User: What surface of outer membrane protein P6, from a mine drainage metagenome, does this 63-residue minibinder cover?

Target: MVDNPGARVTLQGNTDPRGSREYNLGLGERRANSVEQAMEALGANADQFTVVSYGKERPVCNEMTEACWAKDRRVDIVYTKTE

Starting binder: PLSFTDRELLLILFEAALIFLKKNGSSPEMKEKFRSIFEKYAEDDKEAEADLNSFAKKISRIQ

Structure prediction before any mutation:
Amino acid sequence: MVDNPGARVTLQGNTDPRGSREYNLGLGERRANSVEQAMEALGANADQFTVVSYGKERPVCNEMTEACWAKDRRVDIVYTKTE
Amino acid sequence: PLSFTDRELLLILFEAALIFLKKNGSSPEMKEKFRSIFEKYAEDDKEAEADLNSFAKKISRIQ
Repeated sequence: MVDNPGARVTLQGNTDPRGSREYNLGLGERRANSVEQAMEALGANADQFTVVSYGKERPVCNEMTEACWAKDRRVDIVYTKTE
Repeated sequence: PLSFTDRELLLILFEAALIFLKKNGSSPEMKEKFRSIFEKYAEDDKEAEADLNSFAKKISRIQ
């Protein structure tokens, strides 16, 4: 998968809606960055990763319940070709 | 595109780290490296605290 040096993997951090937009932007960034660090420690090539945070701006569930918030606390992994 | 909740991904990466350490030999330095990474991942997440404690227990058992 990542043995193609022209391929990129984008790690998109997302949070639930509690807290400020600025707080959640940072939280999403930290979580996606930690995923990258874990993959690098497992032997993945750091040059193929891009970290992006959407904070709370990309919800997949809009109810004010813990079950819904748990779905929004997520990392989306997107394989991106080099063009 | 793959989508994983933070808890799903944490647990997947925990298992991958355990397998990696068993296959490649574990050192105190590598054990601490993974512990530190996952601690940062789960910072401010009370649900992750039990998962981190479980991971710490499992990693301590690796020879």

Advisor: It covers a helix face and the neighboring strand edge. The binder's short strand pairs with target V75 and I77, its first two helices cover hydrophobic target V35, A38, A41 and L42, and its acidic residues meet target R30, R31 and R73. All structures and binding outcomes here are predicted, not measured.

User: What do F20W and F34Y do together?

Advisor: They are predicted to weaken binding greatly. In the parent sequence, meaning the best design so far, both phenylalanines rest against target L42, and F34 also meets target A41. The candidate has no reliable pose, perhaps because this patch cannot accommodate extra bulk or polarity.

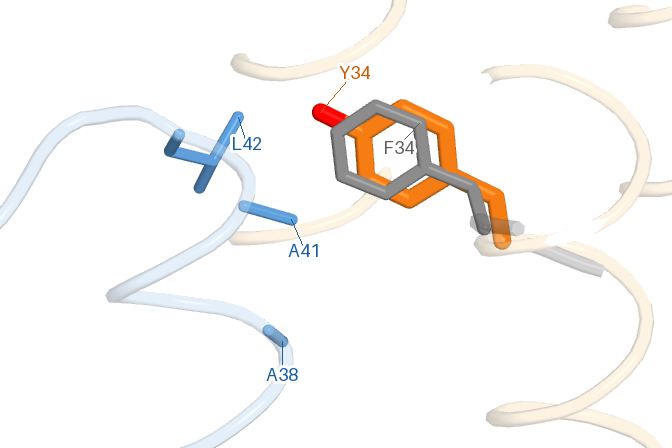
F34Y overlaid on the parent pose near target A38, A41 and L42, with the old side chain gray, the new orange and target residues blue. Only one of the repeated predictions is pictured each time, with dashes for its possible hydrogen bonds; some don't hold up in repeat predictions, and the text doesn't count them.

User: What about D6A with E47R?

Advisor: This candidate outperforms in silico and becomes the parent sequence. Binder A6 gives up aspartate's salt bridge to target R31 and hydrogen bond to target R74, but keeps its packing and its backbone bond to target R73. Binder R47 is attracted to target E66 and repelled by R73, reversing glutamate's situation. Neither replacement can be credited alone.

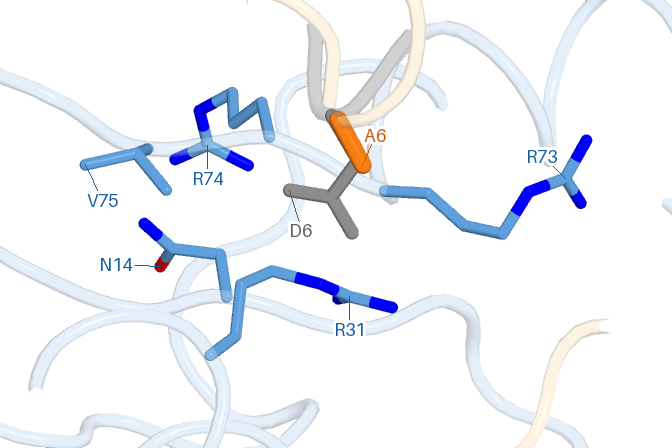
D6A beside target R31, R73 and R74.

User: And L9F with I37T?

Advisor: The pair is expected to reduce affinity sharply. Binder L9 sits against target V35 and V75, and binder I37 against target S34, Q37 and A38. No dependable complex emerges, possibly through crowding at one position or lost hydrophobic surface at the other.

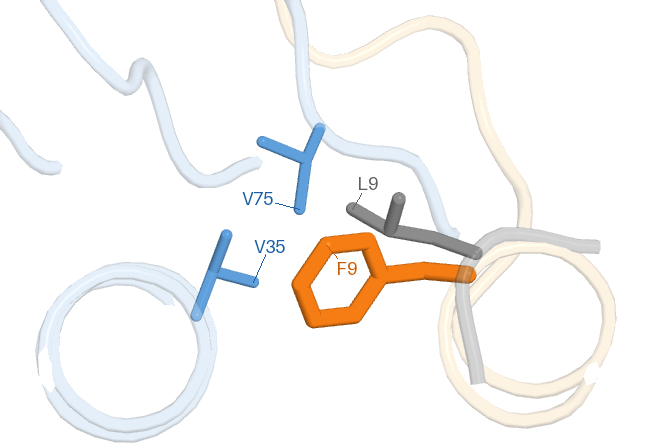
L9F overlaid on the parent pose near target V35 and V75.

User: How does Y41F fare?

Advisor: It underperforms in silico. The ring still lies against target R31, S34 and V35, but its backbone hydrogen bond moves from target S34 to R31, and binder D44 loses its links to target Y23 and R30. The hydroxyl may help position the adjoining loop.

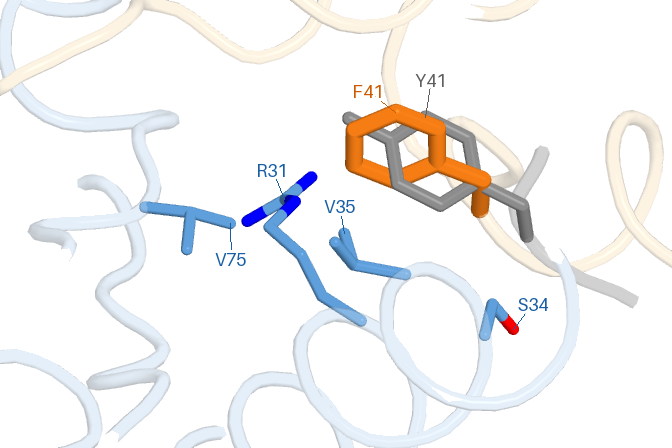
Y41F among target R31, S34, V35 and V75.

User: What happens with F20L?

Advisor: It is predicted to be strongly deleterious. Binder F20 covers target L42, whereas with leucine the binder cannot be placed confidently. Hydrophobicity alone seems insufficient, so the ring's reach or shape may matter.

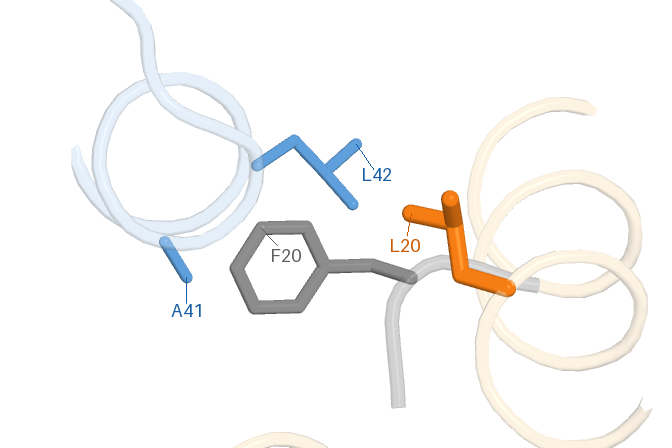
F20L near target A41 and L42.

User: And F4W plus I37N?

Advisor: This is expected to be a much weaker binder. Binder F4 pairs with target V75 through the backbone and leans on target I77, while binder I37 lies on the target helix. The candidate's pose is uncertain; either the larger ring or a polar amide in a packing position could be responsible.

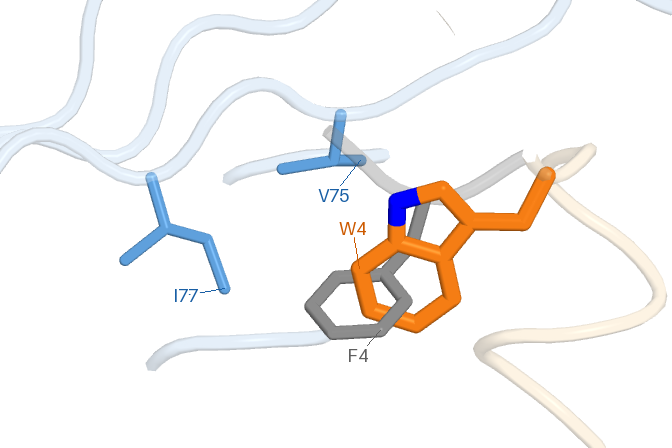
F4W overlaid on the parent pose near target V75 and I77.

User: What does A6R do?

Advisor: It is predicted to weaken binding. Arginine retains alanine's packing and backbone bond but brings positive charge beside target R31 and R73, which suggests repulsion. Binder D44 also lets go of target Y23 and R30.

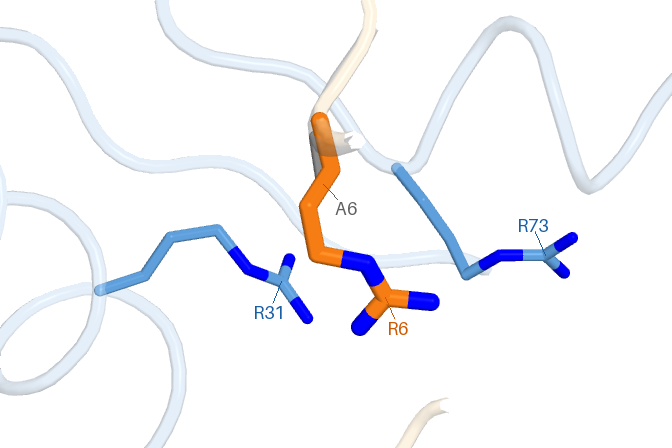
A6R beside target R31 and R73.

User: How about E43A?

Advisor: It is predicted to be beneficial and joins the parent sequence. Binder E43 forms a salt bridge with target R30 in the starting design but only grazes it in the parent, and alanine makes no lasting contact. The contacts don't explain the gain, though less crowding of charge in this acidic loop might help.

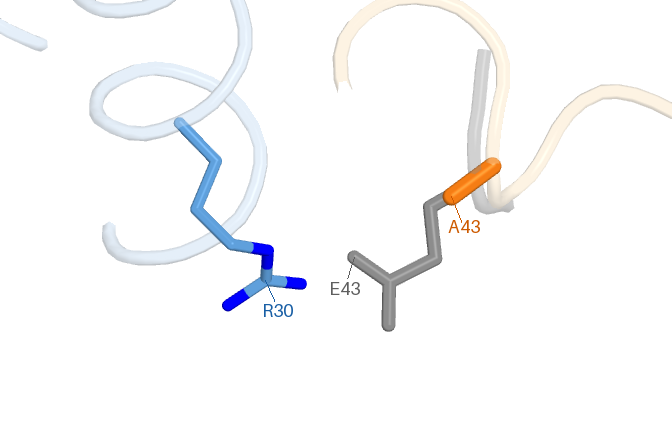
E43A near target R30.

User: And A6R combined with A17K?

Advisor: The candidate underperforms badly in silico. Binder A6 lies against target R31 and R73, and binder A17 skims target L42. No trustworthy pose remains, plausibly because long, positive side chains suit neither basic nor hydrophobic neighbors.

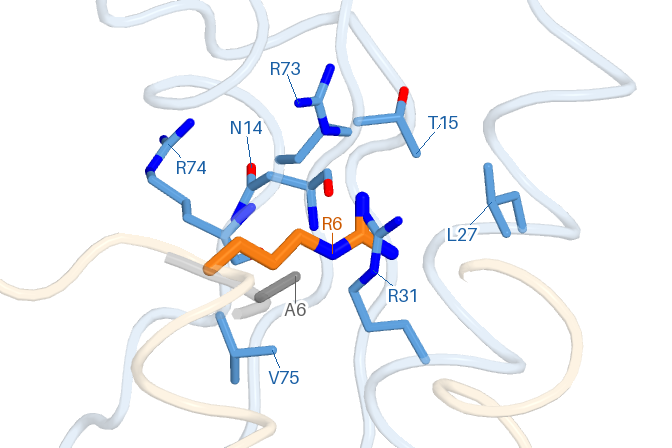
A6R overlaid on the parent pose near target R31, R73 and R74.

User: What about A6F with L13W?

Advisor: They are expected to reduce affinity greatly. Binder A6 nestles against target R31 and R73, and binder L13 against target V35, A38 and M39. Large rings may overfill these spaces, but the new arrangement is too uncertain to tell.

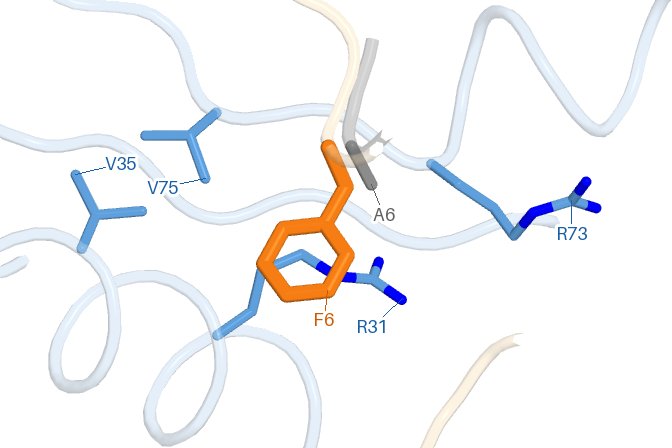
A6F among target R31, V35, R73 and V75.

User: How does F34E do?

Advisor: Binding is predicted to weaken severely. Binder F34 covers target A41 and L42, and the candidate finds no convincing pose. Burying a carboxylate against these nonpolar residues is probably costly.

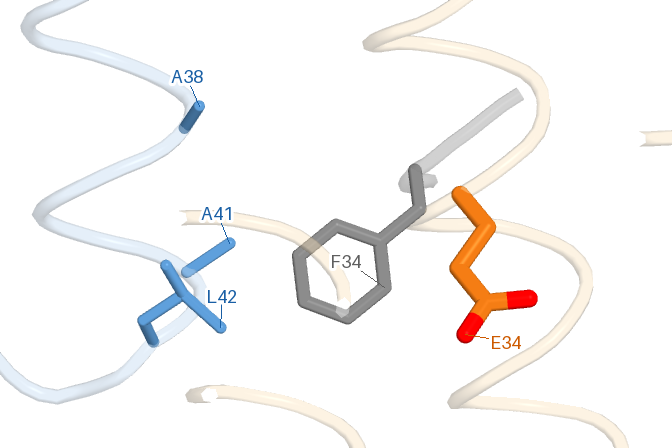
F34E overlaid on the parent pose near target A38, A41 and L42.

User: And P1S with S26A?

Advisor: Together they are expected to enhance affinity, and both are carried forward. Binder P1 only brushes target I77 and V78, whereas serine settles against V78. Binder position 26 has no stable target contact either way. A more adaptable terminus may help, but the two effects cannot be separated.

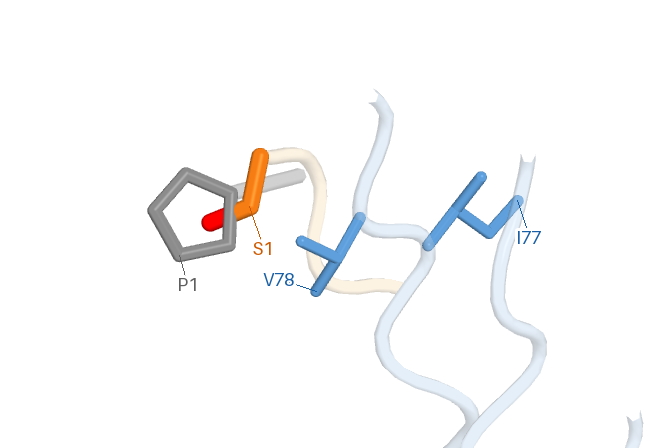
P1S beside target I77 and V78.

User: What do F38L and K40D do?

Advisor: They are predicted to be highly deleterious. Binder position 38 loses its light touch on target A38, and position 40 its glancing contact with target Q37. Binder A6 also slips off target R31. These modest changes don't readily explain so large a drop.

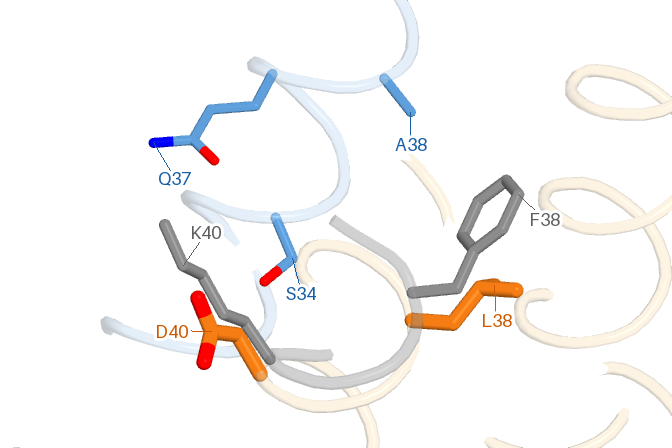
K40D and F38L near target S34, Q37 and A38.

User: How about L9F with R47V?

Advisor: This candidate is expected to be a far weaker binder. Binder F9 adds target M39 and I77 to leucine's contacts, and V47 removes a positive charge near target R18 and R73, but binder Y41 loses its backbone bond to target S34. Extra contacts need not mean a better fit, and the ring may displace its neighbors.

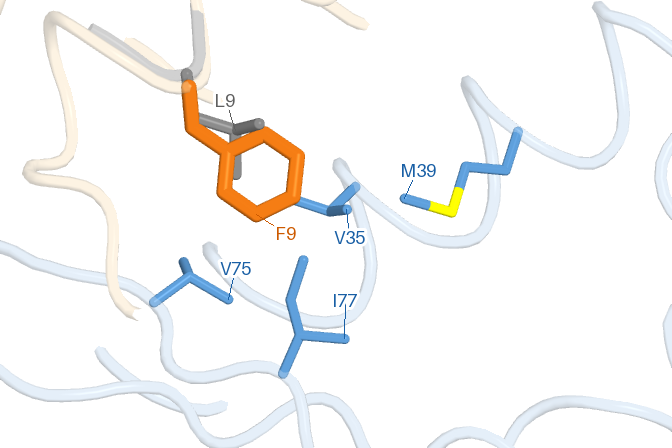
L9F among target V35, M39, V75 and I77.

User: And L2K plus Y41F?

Advisor: The pair underperforms by a wide margin in silico. Binder K2 preserves the backbone pairing with target I77. Binder F41 keeps its packing but loses the bond to target S34, and binder D44 loses its salt bridge to target R30, as with Y41F alone.

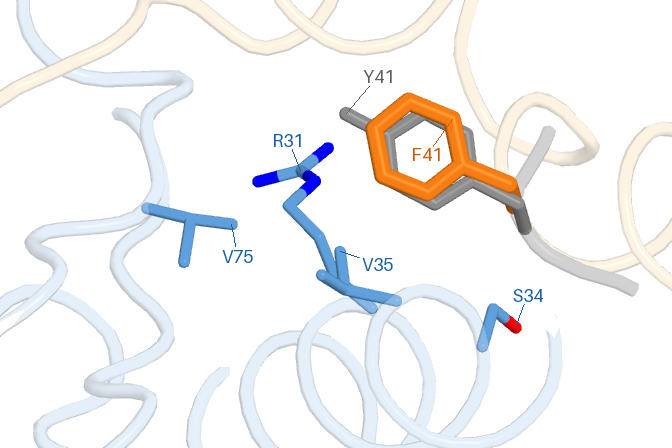
Y41F beside target R31, S34, V35 and V75.

User: What about K40D with Y41F?

Advisor: Affinity is expected to fall steeply. Here binder F41 retains tyrosine's contacts, while D40 no longer reaches target Q37. Binder A16 leaves target L42, and binder D44 parts from target R30. That salt bridge disappears in every Y41F candidate, suggesting that tyrosine supports it indirectly.

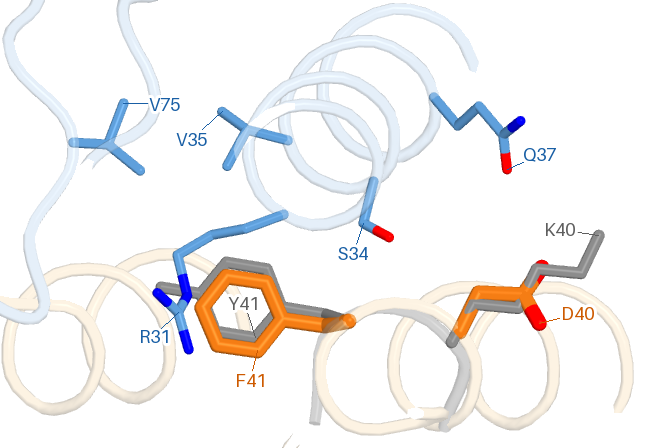
Y41F and K40D near target R31, S34, V35 and Q37.

User: And F4K with I37Q?

Advisor: They are predicted to weaken binding drastically. Binder F4 covers target I77, and binder I37 covers target S34, Q37 and A38. With both made polar, no reliable complex is modelled, consistent with lost hydrophobic packing.

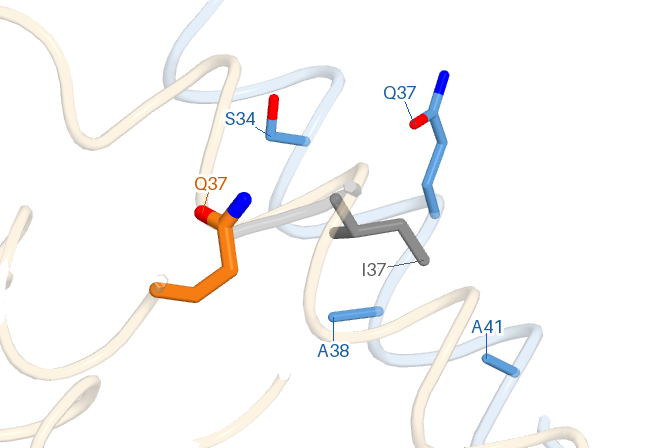
I37Q overlaid on the parent pose near target S34, Q37, A38 and A41.

User: Which design comes out best, and what does this target want?

Advisor: The design carrying P1S, D6A, S26A, E43A and E47R is expected to be a far stronger binder than the start, and its interface is confidently predicted.

Final binder: SLSFTARELLLILFEAALIFLKKNGASPEMKEKFRSIFEKYAADDKRAEADLNSFAKKISRIQ

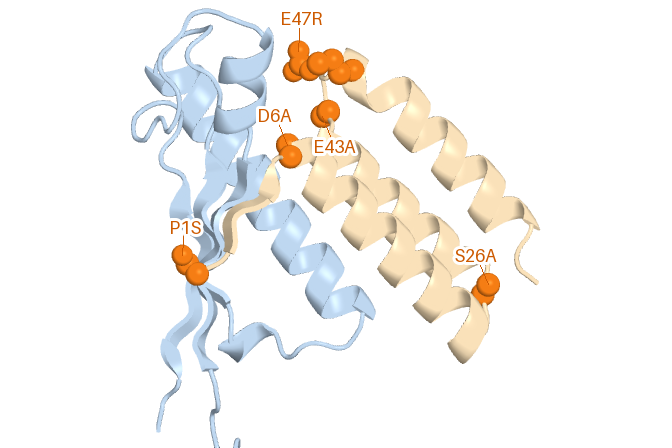
The final complex, with the target pale blue, the binder pale orange and side chains that differ from the start as orange spheres.

The predictions favor a binder strand whose positions 2 and 4 pair with target I77 and V75, beside a closely fitted hydrophobic face. Binder L9, L13 and I37 cover the area around target V35 and A38, while binder F20 and F34 cover target L42. Single replacements support phenylalanine at 20 and 34, and tyrosine at 41, which may steady the salt bridge from binder D44 to target R30. The case for keeping binder F4, L9, L13, I37, F38 and K40 rests on paired replacements.

Near the target's arginines, the predictions favor alanine at binder positions 6 and 43, so not every possible salt bridge needs filling. They disfavor positive charge at position 6, larger rings in the packed face, and polar or charged side chains on the hydrophobic patch.